Student: Which surface of the target does the binder cover?

Tutor: The target is a bacterial HTH cro/C1-type domain-containing protein. The binder, a nanobody, covers a patch built mostly from helices. Y8, L11, L58 and L63 give it greasy ground, while lysines K15 and K57 and acids E7, E62 and E66 add charge. M1 and T3 lie at one edge. The structures and binding changes we discuss are a computational model's predictions, not observations.

Student: Here are the two sequences, each numbered straight along its chain.
Target: MKTTFGEYIRLLRNKNELTLTQLAAKLDLDSANLSKIENGKRDFDEKRLPKLAKIFKLNLTELRNEYVTDQIGKHIYETNCTKQLLQVAEEKAEYRRKLNKTLQA
Starting nanobody: QVKLEESGGGLVQAGRSLRLSCAASEHFASIILIGWFRQAPGKERESVAVIDFSRDSTSYADSVKGRFTISRDNAKKTLYLQMNSLKPEDTAVYYCAASPFPNSPFSSWGQGTQVTVSS

Predicted complex (target, then binder):
Amino acid sequence: MKTTFGEYIRLLRNKNELTLTQLAAKLDLDSANLSKIENGKRDFDEKRLPKLAKIFKLNLTELRNEYVTDQIGKHIYETNCTKQLLQVAEEKAEYRRKLNKTLQA
Amino acid sequence: QVKLEESGGGLVQAGRSLRLSCAASEHFASIILIGWFRQAPGKERESVAVIDFSRDSTSYADSVKGRFTISRDNAKKTLYLQMNSLKPEDTAVYYCAASPFPNSPFSSWGQGTQVTVSS
Repeated sequence: MKTTFGEYIRLLRNKNELTLTQLAAKLDLDSANLSKIENGKRDFDEKRLPKLAKIFKLNLTELRNEYVTDQIGKHIYETNCTKQLLQVAEEKAEYRRKLNKTLQA
Repeated sequence: QVKLEESGGGLVQAGRSLRLSCAASEHFASIILIGWFRQAPGKERESVAVIDFSRDSTSYADSVKGRFTISRDNAKKTLYLQMNSLKPEDTAVYYCAASPFPNSPFSSWGQGTQVTVSS
């Protein structure tokens, strides 16, 4: 079974024995906002990832990957993106990498 | 990054028991997946027993069900593998592994401890 990013935050909070109020305070959020994020009713703000990583002593790059893959998965679901369209999207991404490499040269 | 250190391996006669320990570092509370893996010579590393906190579940390889038990002591930050009714086929290097992420490969690995089961 897969876990959403909000569910992951809730799991970390519970394992570290933090209340909604306690974690919300550490993230500079109110508890109602954090509750919505954990339940998947509101997106977590990417700008707060460094703070989240510090609180739970996580590698930021790995945490960002977890966040980004959840966001991509949500978009694939919301758009009913087919496997064939994903292949085209990856080809477009590779073209952008080549453009960036040419511009740096 | 969690550091993992296995102990308890050794040479044991078939039919006997052995208990492996895995001591974890200060990041234990952030672990979401933790388990035991093994690799016999010339074979791929395989999962033996895994605790998945995101699903509140424990899984075992078919070859060890009923004989091996995974457990943990949160106060000591230690994972255990109780291995009963050992067989020569259980001979392998046993690894403790963990991940702080539910959807990623295991990212932290111990150095391994040798278990040799003689007939």
The first mutant is I32Y+S107Y. What do the original residues do?

Tutor: I32, in CDR1, rests against the target's Y8 and L11. S107, in CDR3, only grazes E62. The double mutant is a poorer predicted binder, so the start remains the incumbent. Y32 keeps both contacts and adds K15, and Y107 reaches E62 more fully. But H27 loses K57, S30 loses its hydrogen bond to the F56 backbone, and F53 loses K15. Those losses may outweigh the local gains.

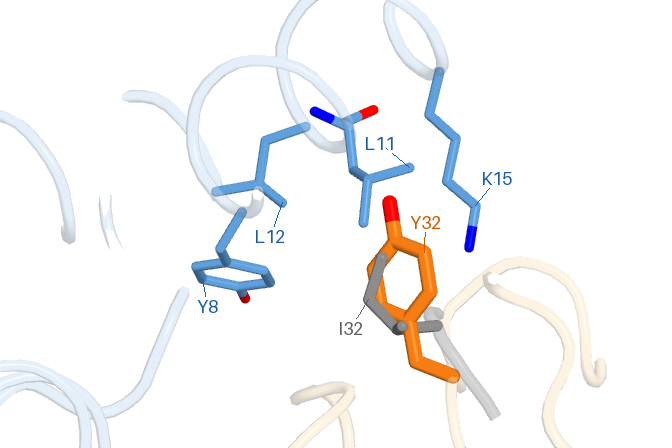
I32Y beside target residues Y8, L11, L12 and K15, with the old side chain in gray, the new one in orange and the target in blue. Throughout, dashed lines are the polar contacts of just the one model drawn; the text goes by what most predictions agree on, which may be fewer bonds.

Student: Next is S54A+S107N. S54 is in CDR2, so does it do much?

Tutor: It has only slight contact with T3 and L11, much as S107 has with E62. Predicted binding is essentially unchanged, and the incumbent stays. A54 sits as lightly as the serine did, while N107 gains a hydrogen bond to E62. That bond brings no visible benefit, perhaps because it lies at the margin of the interface.

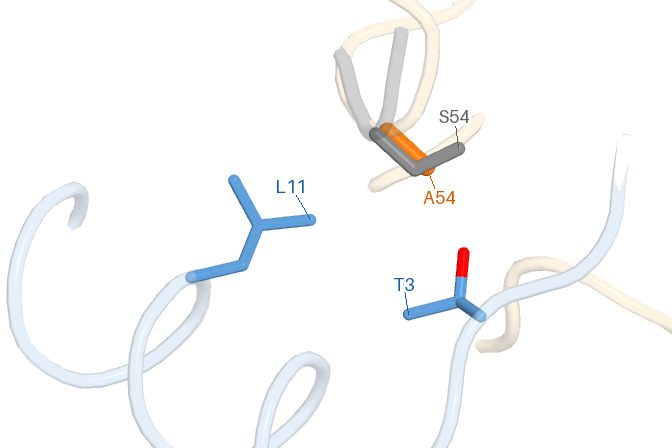
S54A near target residues T3 and L11.

Student: What about I31E+F101W? One puts an acid near a lysine, and the other swaps aromatics.

Tutor: I31 in CDR1 lightly touches K15. F101 in CDR3 is buried among Y8, E62, L63 and E66. Together the substitutions are computed to be unfavorable, and the incumbent holds. Yet E31 has a backbone hydrogen bond to K15, and W101 keeps every old contact, adds L58 and hydrogen-bonds to E62. The contacts don't explain this result.

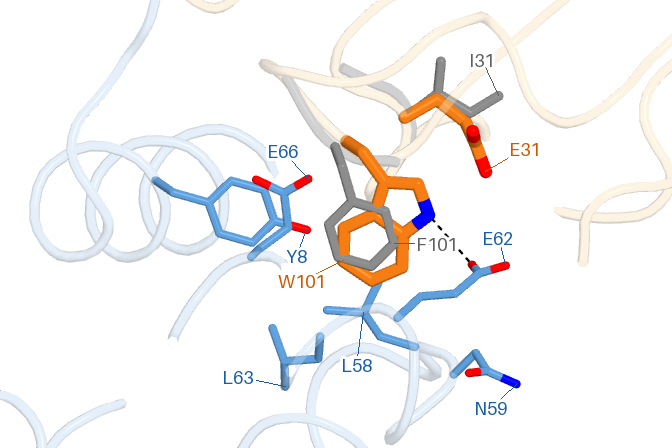
F101W and I31E with target residues Y8, L58, N59, E62, L63 and E66.

Student: Then F101M+P102V, both in CDR3. F101 we've met; what does P102 touch?

Tutor: T3 and Y8. This mutant is predicted to bind much more weakly, so it is dropped. The model no longer places it reliably on the target, which leaves no new contacts to read. M101 is greasy but not aromatic, and that may matter beside Y8, though P102V could share the blame.

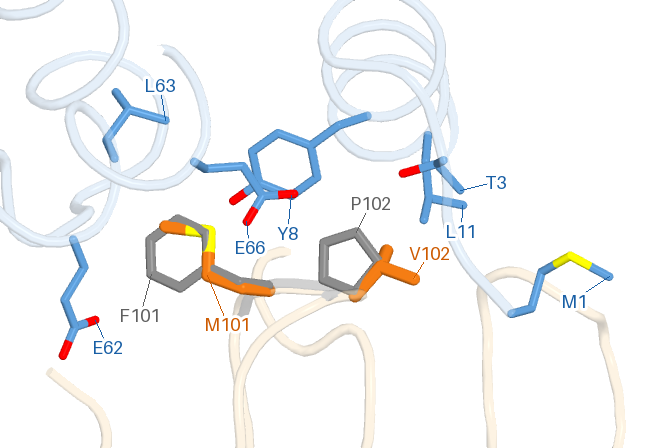
F101M and P102V with target residues M1, T3, Y8, L11, E62, L63 and E66.

Student: S54Y+P100F adds two aromatics. What are they replacing?

Tutor: S54 is still the light neighbor of T3 and L11. P100, in CDR3, has a backbone hydrogen bond to Y8 and leans on L58. Predicted binding is stronger, and this mutant becomes the incumbent. Y54 now covers M1, T3 and L11 and both touches and hydrogen-bonds to E7. F100 simply repeats the proline's contacts. In CDR1, H27 gains a hydrogen bond to the K57 backbone, and the backbones of F28 and A29 bond to K15 and N16. Y54's larger surface is a likely contributor, but the pair can't be separated.

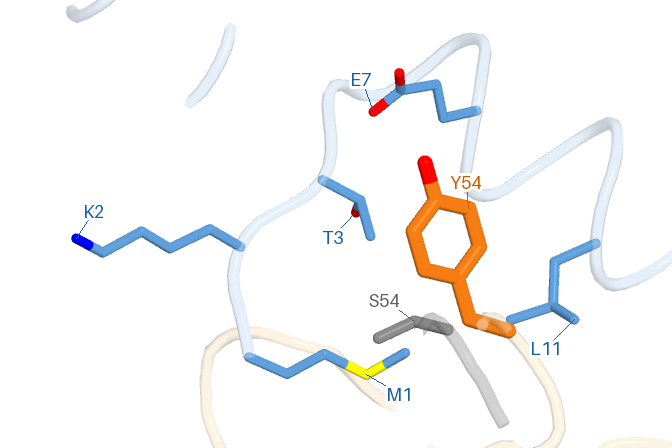
S54Y with target residues M1, K2, T3, E7 and L11.

Student: Now L33G+Y54P, on that new incumbent. What is at stake?

Tutor: L33 in CDR1 touches M1, and Y54 has the broad contacts just described. The pair is a poorer predicted binder, and the incumbent is kept. G33 has no steady contact with the target, and P54 retains only M1 and L11, losing T3 and E7. Less side chain probably means less buried surface at that edge.

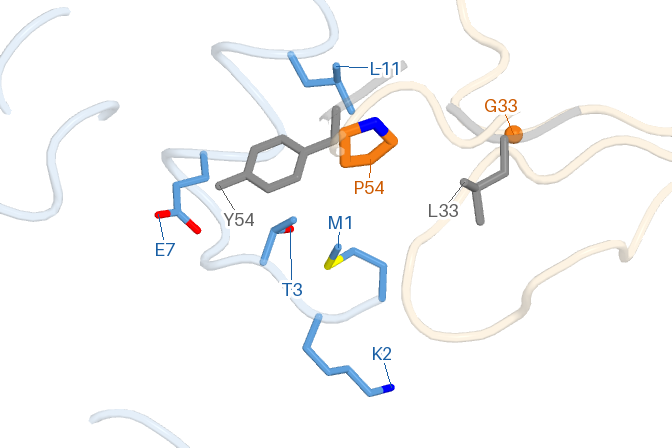
Y54P and L33G with target residues M1, K2, T3, E7 and L11.

Student: P102Y+N103S returns to CDR3. What does N103 do?

Tutor: Its side chain hydrogen-bonds to E66 and T69, and its backbone also bonds to E66. P102 touches T3, Y8 and E66. The substitutions are computed to be very unfavorable, and the incumbent stands. The model gives no dependable placement. Serine is shorter than asparagine, so it may not sustain both polar contacts, but Y102 may be equally at fault.

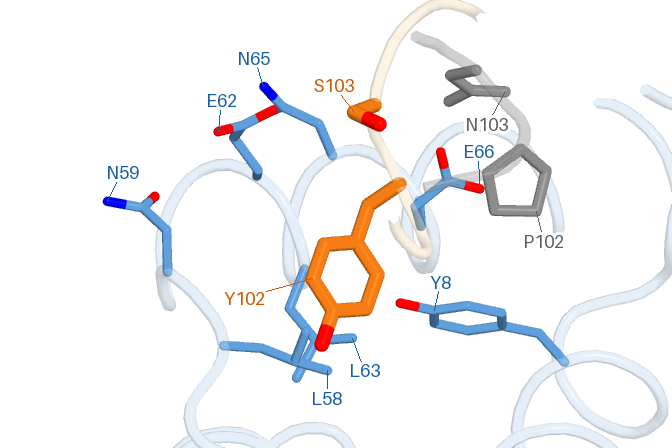
P102Y and N103S laid onto the earlier design's pose, with target residues Y8, L58, N59, E62, L63, N65 and E66.

Student: And A29V+S30H, side by side in CDR1?

Tutor: A29 has a backbone hydrogen bond to N16, and the side chain of S30 bonds to the F56 backbone. Predicted binding is much weaker, so neither substitution is carried forward. Again the placement can't be trusted. Histidine is far larger than serine and may not fit where S30 sits, though the two changes can't be told apart.

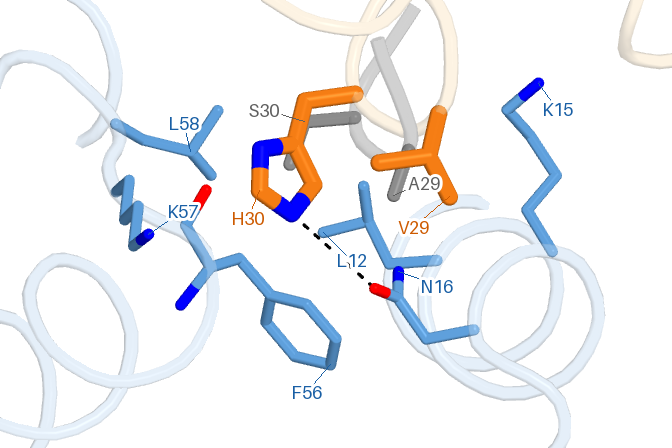
S30H and A29V with target residues L12, K15, N16, F56, K57 and L58.

Student: F28W+A29M stays in the same loop. What does F28 contribute?

Tutor: A backbone hydrogen bond to K15, beside A29's backbone bond to N16. This mutant is predicted to bind more tightly and takes over as the incumbent. Both backbone bonds survive. M29 also lies against N16, F56 and K57, and S30 now touches F56 and L58. In exchange, Y54 loses E7 and F100 loses L58. M29's long, greasy side chain probably helps by covering F56, while W28 shows no new contact of its own.

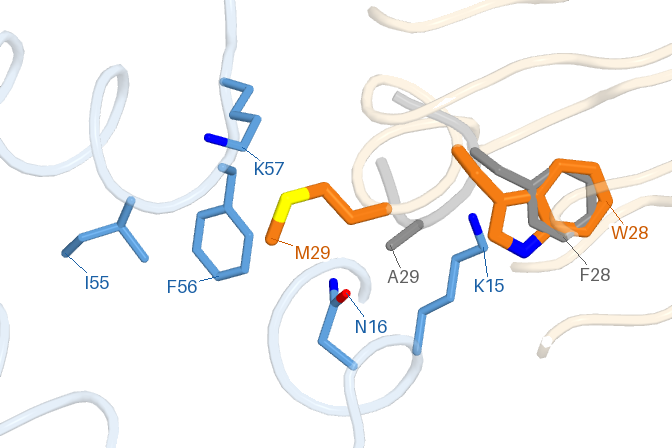
A29M and F28W with target residues K15, N16, I55, F56 and K57.

Student: With S30 now touching more, what about S30D+F53H?

Tutor: S30 has its hydrogen bond to the F56 backbone plus contact with F56 and L58. F53, in CDR2, lies on K15. The pair is a far poorer predicted binder, and the incumbent survives. No reliable placement emerges. An acid beside greasy F56 and L58 is a plausible problem, but F53H may contribute too.

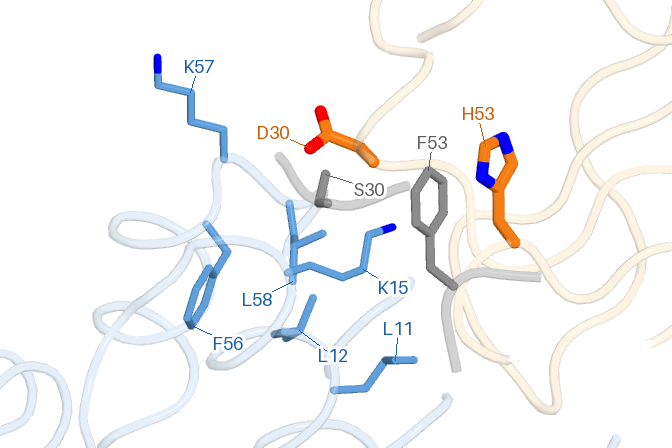
S30D and F53H with target residues L11, L12, K15, F56, K57 and L58.

Student: Y54S+F100P puts back both original residues. What would be given up?

Tutor: Y54 currently touches M1, T3 and L11, and F100 has its backbone bond to Y8. Reverting them is computed to be unfavorable, so Y54 and F100 stay. S54 reaches only L11. P100 keeps the backbone bond and regains L58, but S30 loses F56 altogether. The smaller serine likely covers less of the target. This supports the aromatic pair, still without dividing the credit.

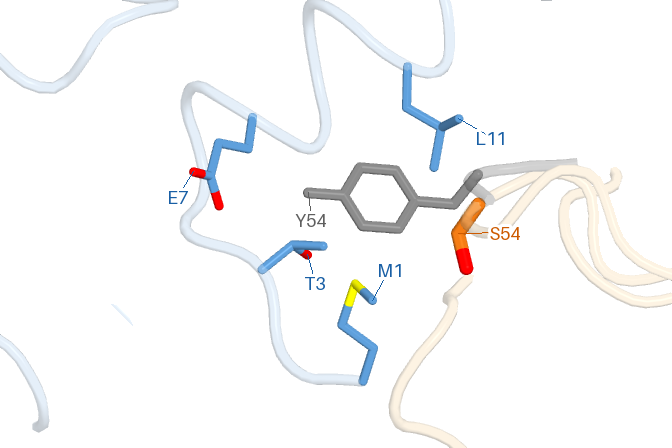
Y54S with target residues M1, T3, E7 and L11.

Student: E26W+F101K changes charge at both ends. What is there now?

Tutor: E26, in CDR1, sits against K57, its opposite in charge. F101 touches Y8, L58, E62, L63 and E66. The mutant is predicted to bind far more weakly, and the incumbent remains. The model finds no trustworthy placement. K101 might be drawn to the two acids, but it gives up the aromatic ring among greasy residues, and W26 gives up the attraction to K57. Either loss could matter.

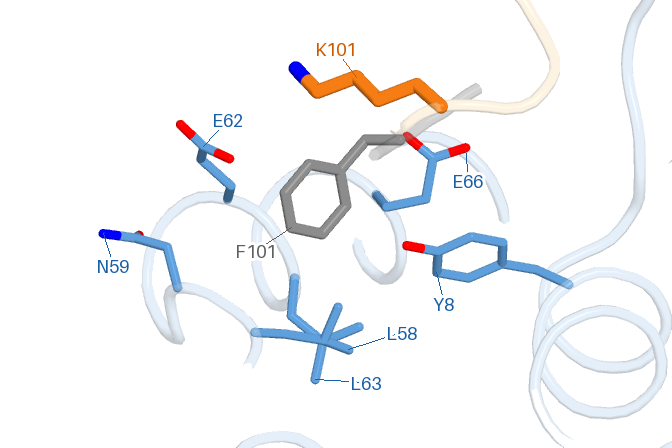
F101K with target residues Y8, L58, N59, E62, L63 and E66.

Student: If M29 covers F56, how does M29W+L33N fare?

Tutor: M29 touches N16, F56 and K57, and L33 touches M1. Predicted binding is weaker, and M29 and L33 are retained. W29 keeps N16 but loses F56 and K57, and N33 hardly meets M1. Rigid tryptophan may follow this surface less well than flexible methionine, while polar N33 suits M1 less than leucine.

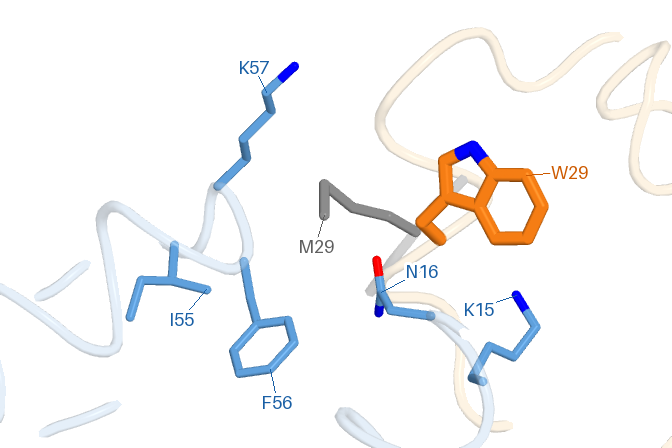
M29W with target residues K15, N16, I55, F56 and K57.

Student: Y54P+F101W pairs two substitutions we've seen with other partners. What now?

Tutor: Y54 touches M1, T3 and L11, and F101 has its five neighbors. Together the changes are computed to be strongly unfavorable, so the incumbent is unchanged. P54 loses T3. W101 keeps all five neighbors, but M29 loses F56, I32 loses L11 and P102 loses E66. Those scattered losses may count, but the contacts don't fully account for so large a drop.

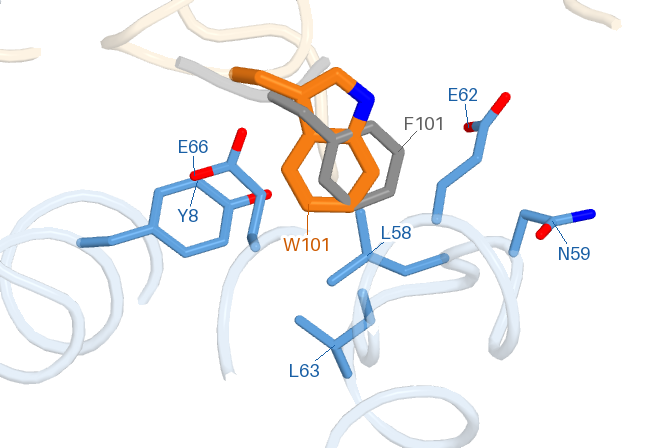
F101W with target residues Y8, L58, N59, E62, L63 and E66.

Student: P102R+S104T places a positive charge near E66. What do the old residues touch?

Tutor: P102 touches Y8 and E66, and S104 only brushes E66. The result is a poorer predicted binder, and P102 and S104 stay. R102 has a backbone hydrogen bond to E66 but leaves Y8, T104 just skims E62, and I32 and L33 both lose M1. Losing nonpolar contact may cost more than the charge returns.

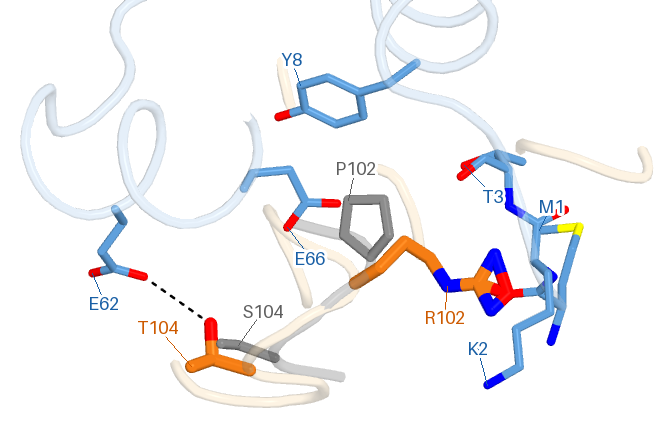
P102R and S104T with target residues M1, K2, T3, Y8, E62 and E66.

Student: W28Y+P102R tries that arginine with a different partner. Same starting contacts?

Tutor: Yes for P102, and W28 has its backbone bond to K15. This mutant is predicted to bind much more weakly, so the incumbent is kept. Y28 preserves the backbone bond. R102 hydrogen-bonds to T3 but loses Y8 and E66, while M29 and S30 both lose F56. Again, a polar gain seems not to repay lost contact, though W28Y may add to the damage.

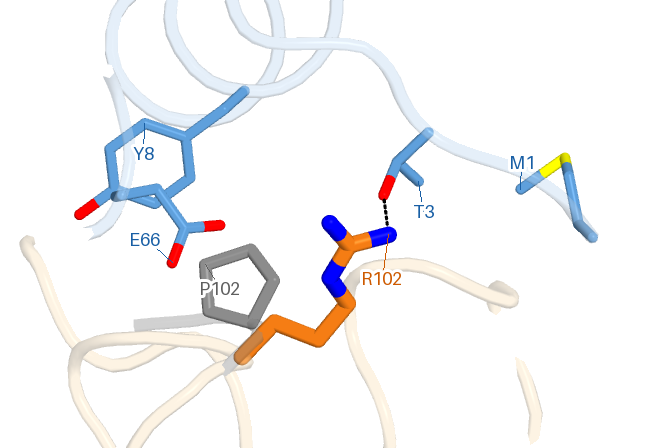
P102R with target residues M1, T3, Y8 and E66.

Student: Last, F53S+N103R. Could arginine suit E66?

Tutor: N103 has its hydrogen bonds to E66 and T69, and F53 covers K15. The pair is a much poorer predicted binder, and the incumbent stands. R103 still touches E66 and T69, but the hydrogen bonds are gone. S53 still meets K15, yet the binder's own R72 now lies close to that lysine, like charge near like. M29 also loses K57, and S30 loses F56. Opposite charge alone may not replace asparagine's bonds.

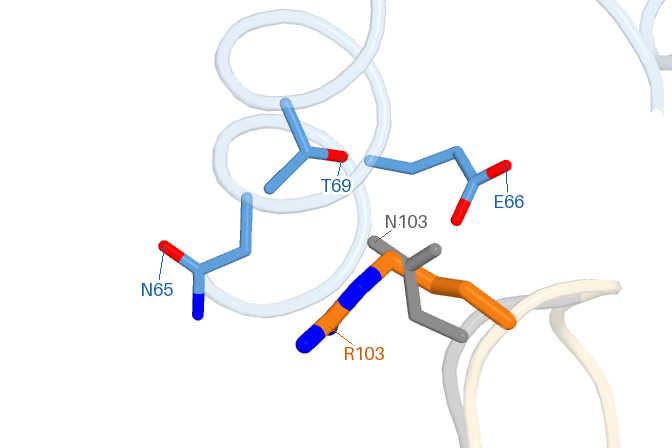
N103R with target residues N65, E66 and T69.

Student: So which design finishes best?

Tutor: The one carrying F28W+A29M+S54Y+P100F, computed to be far more favorable than the start.
Final nanobody: QVKLEESGGGLVQAGRSLRLSCAASEHWMSIILIGWFRQAPGKERESVAVIDFYRDSTSYADSVKGRFTISRDNAKKTLYLQMNSLKPEDTAVYYCAASFFPNSPFSSWGQGTQVTVSS

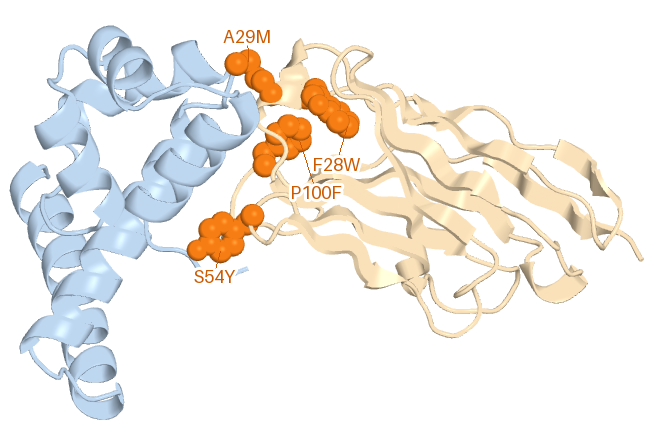
The whole final complex, with the target in pale blue, the binder in pale orange and the side chains that differ from the start as orange spheres.

Student: What does this target want from a binder?

Tutor: Every mutant changed two residues, so these are leanings, not proofs. In CDR3, the predictions favor phenylalanine at 101, among Y8, L58 and L63: methionine, lysine and tryptophan all came in losing pairs. They favor proline at 102, where valine, tyrosine and arginine did no better, and asparagine at 103 to hydrogen-bond with E66 and T69.

In CDR1, they favor a flexible, greasy methionine at 29 over F56, with small serine at 30 beside it. I32 and L33 are best left greasy, facing Y8, L11 and M1. E26 suits K57, and W28 is part of a favored pair, though its own share is unclear.

In CDR2, a broad tyrosine at 54 covers M1, T3 and L11, and F53 is worth keeping over K15. F100 arrived with Y54, so its separate value is unknown.

What to avoid is trimming those greasy contacts, or trading them for a charge or a single new hydrogen bond. Extra contacts at one residue don't guarantee stronger predicted binding if its neighbors lose theirs.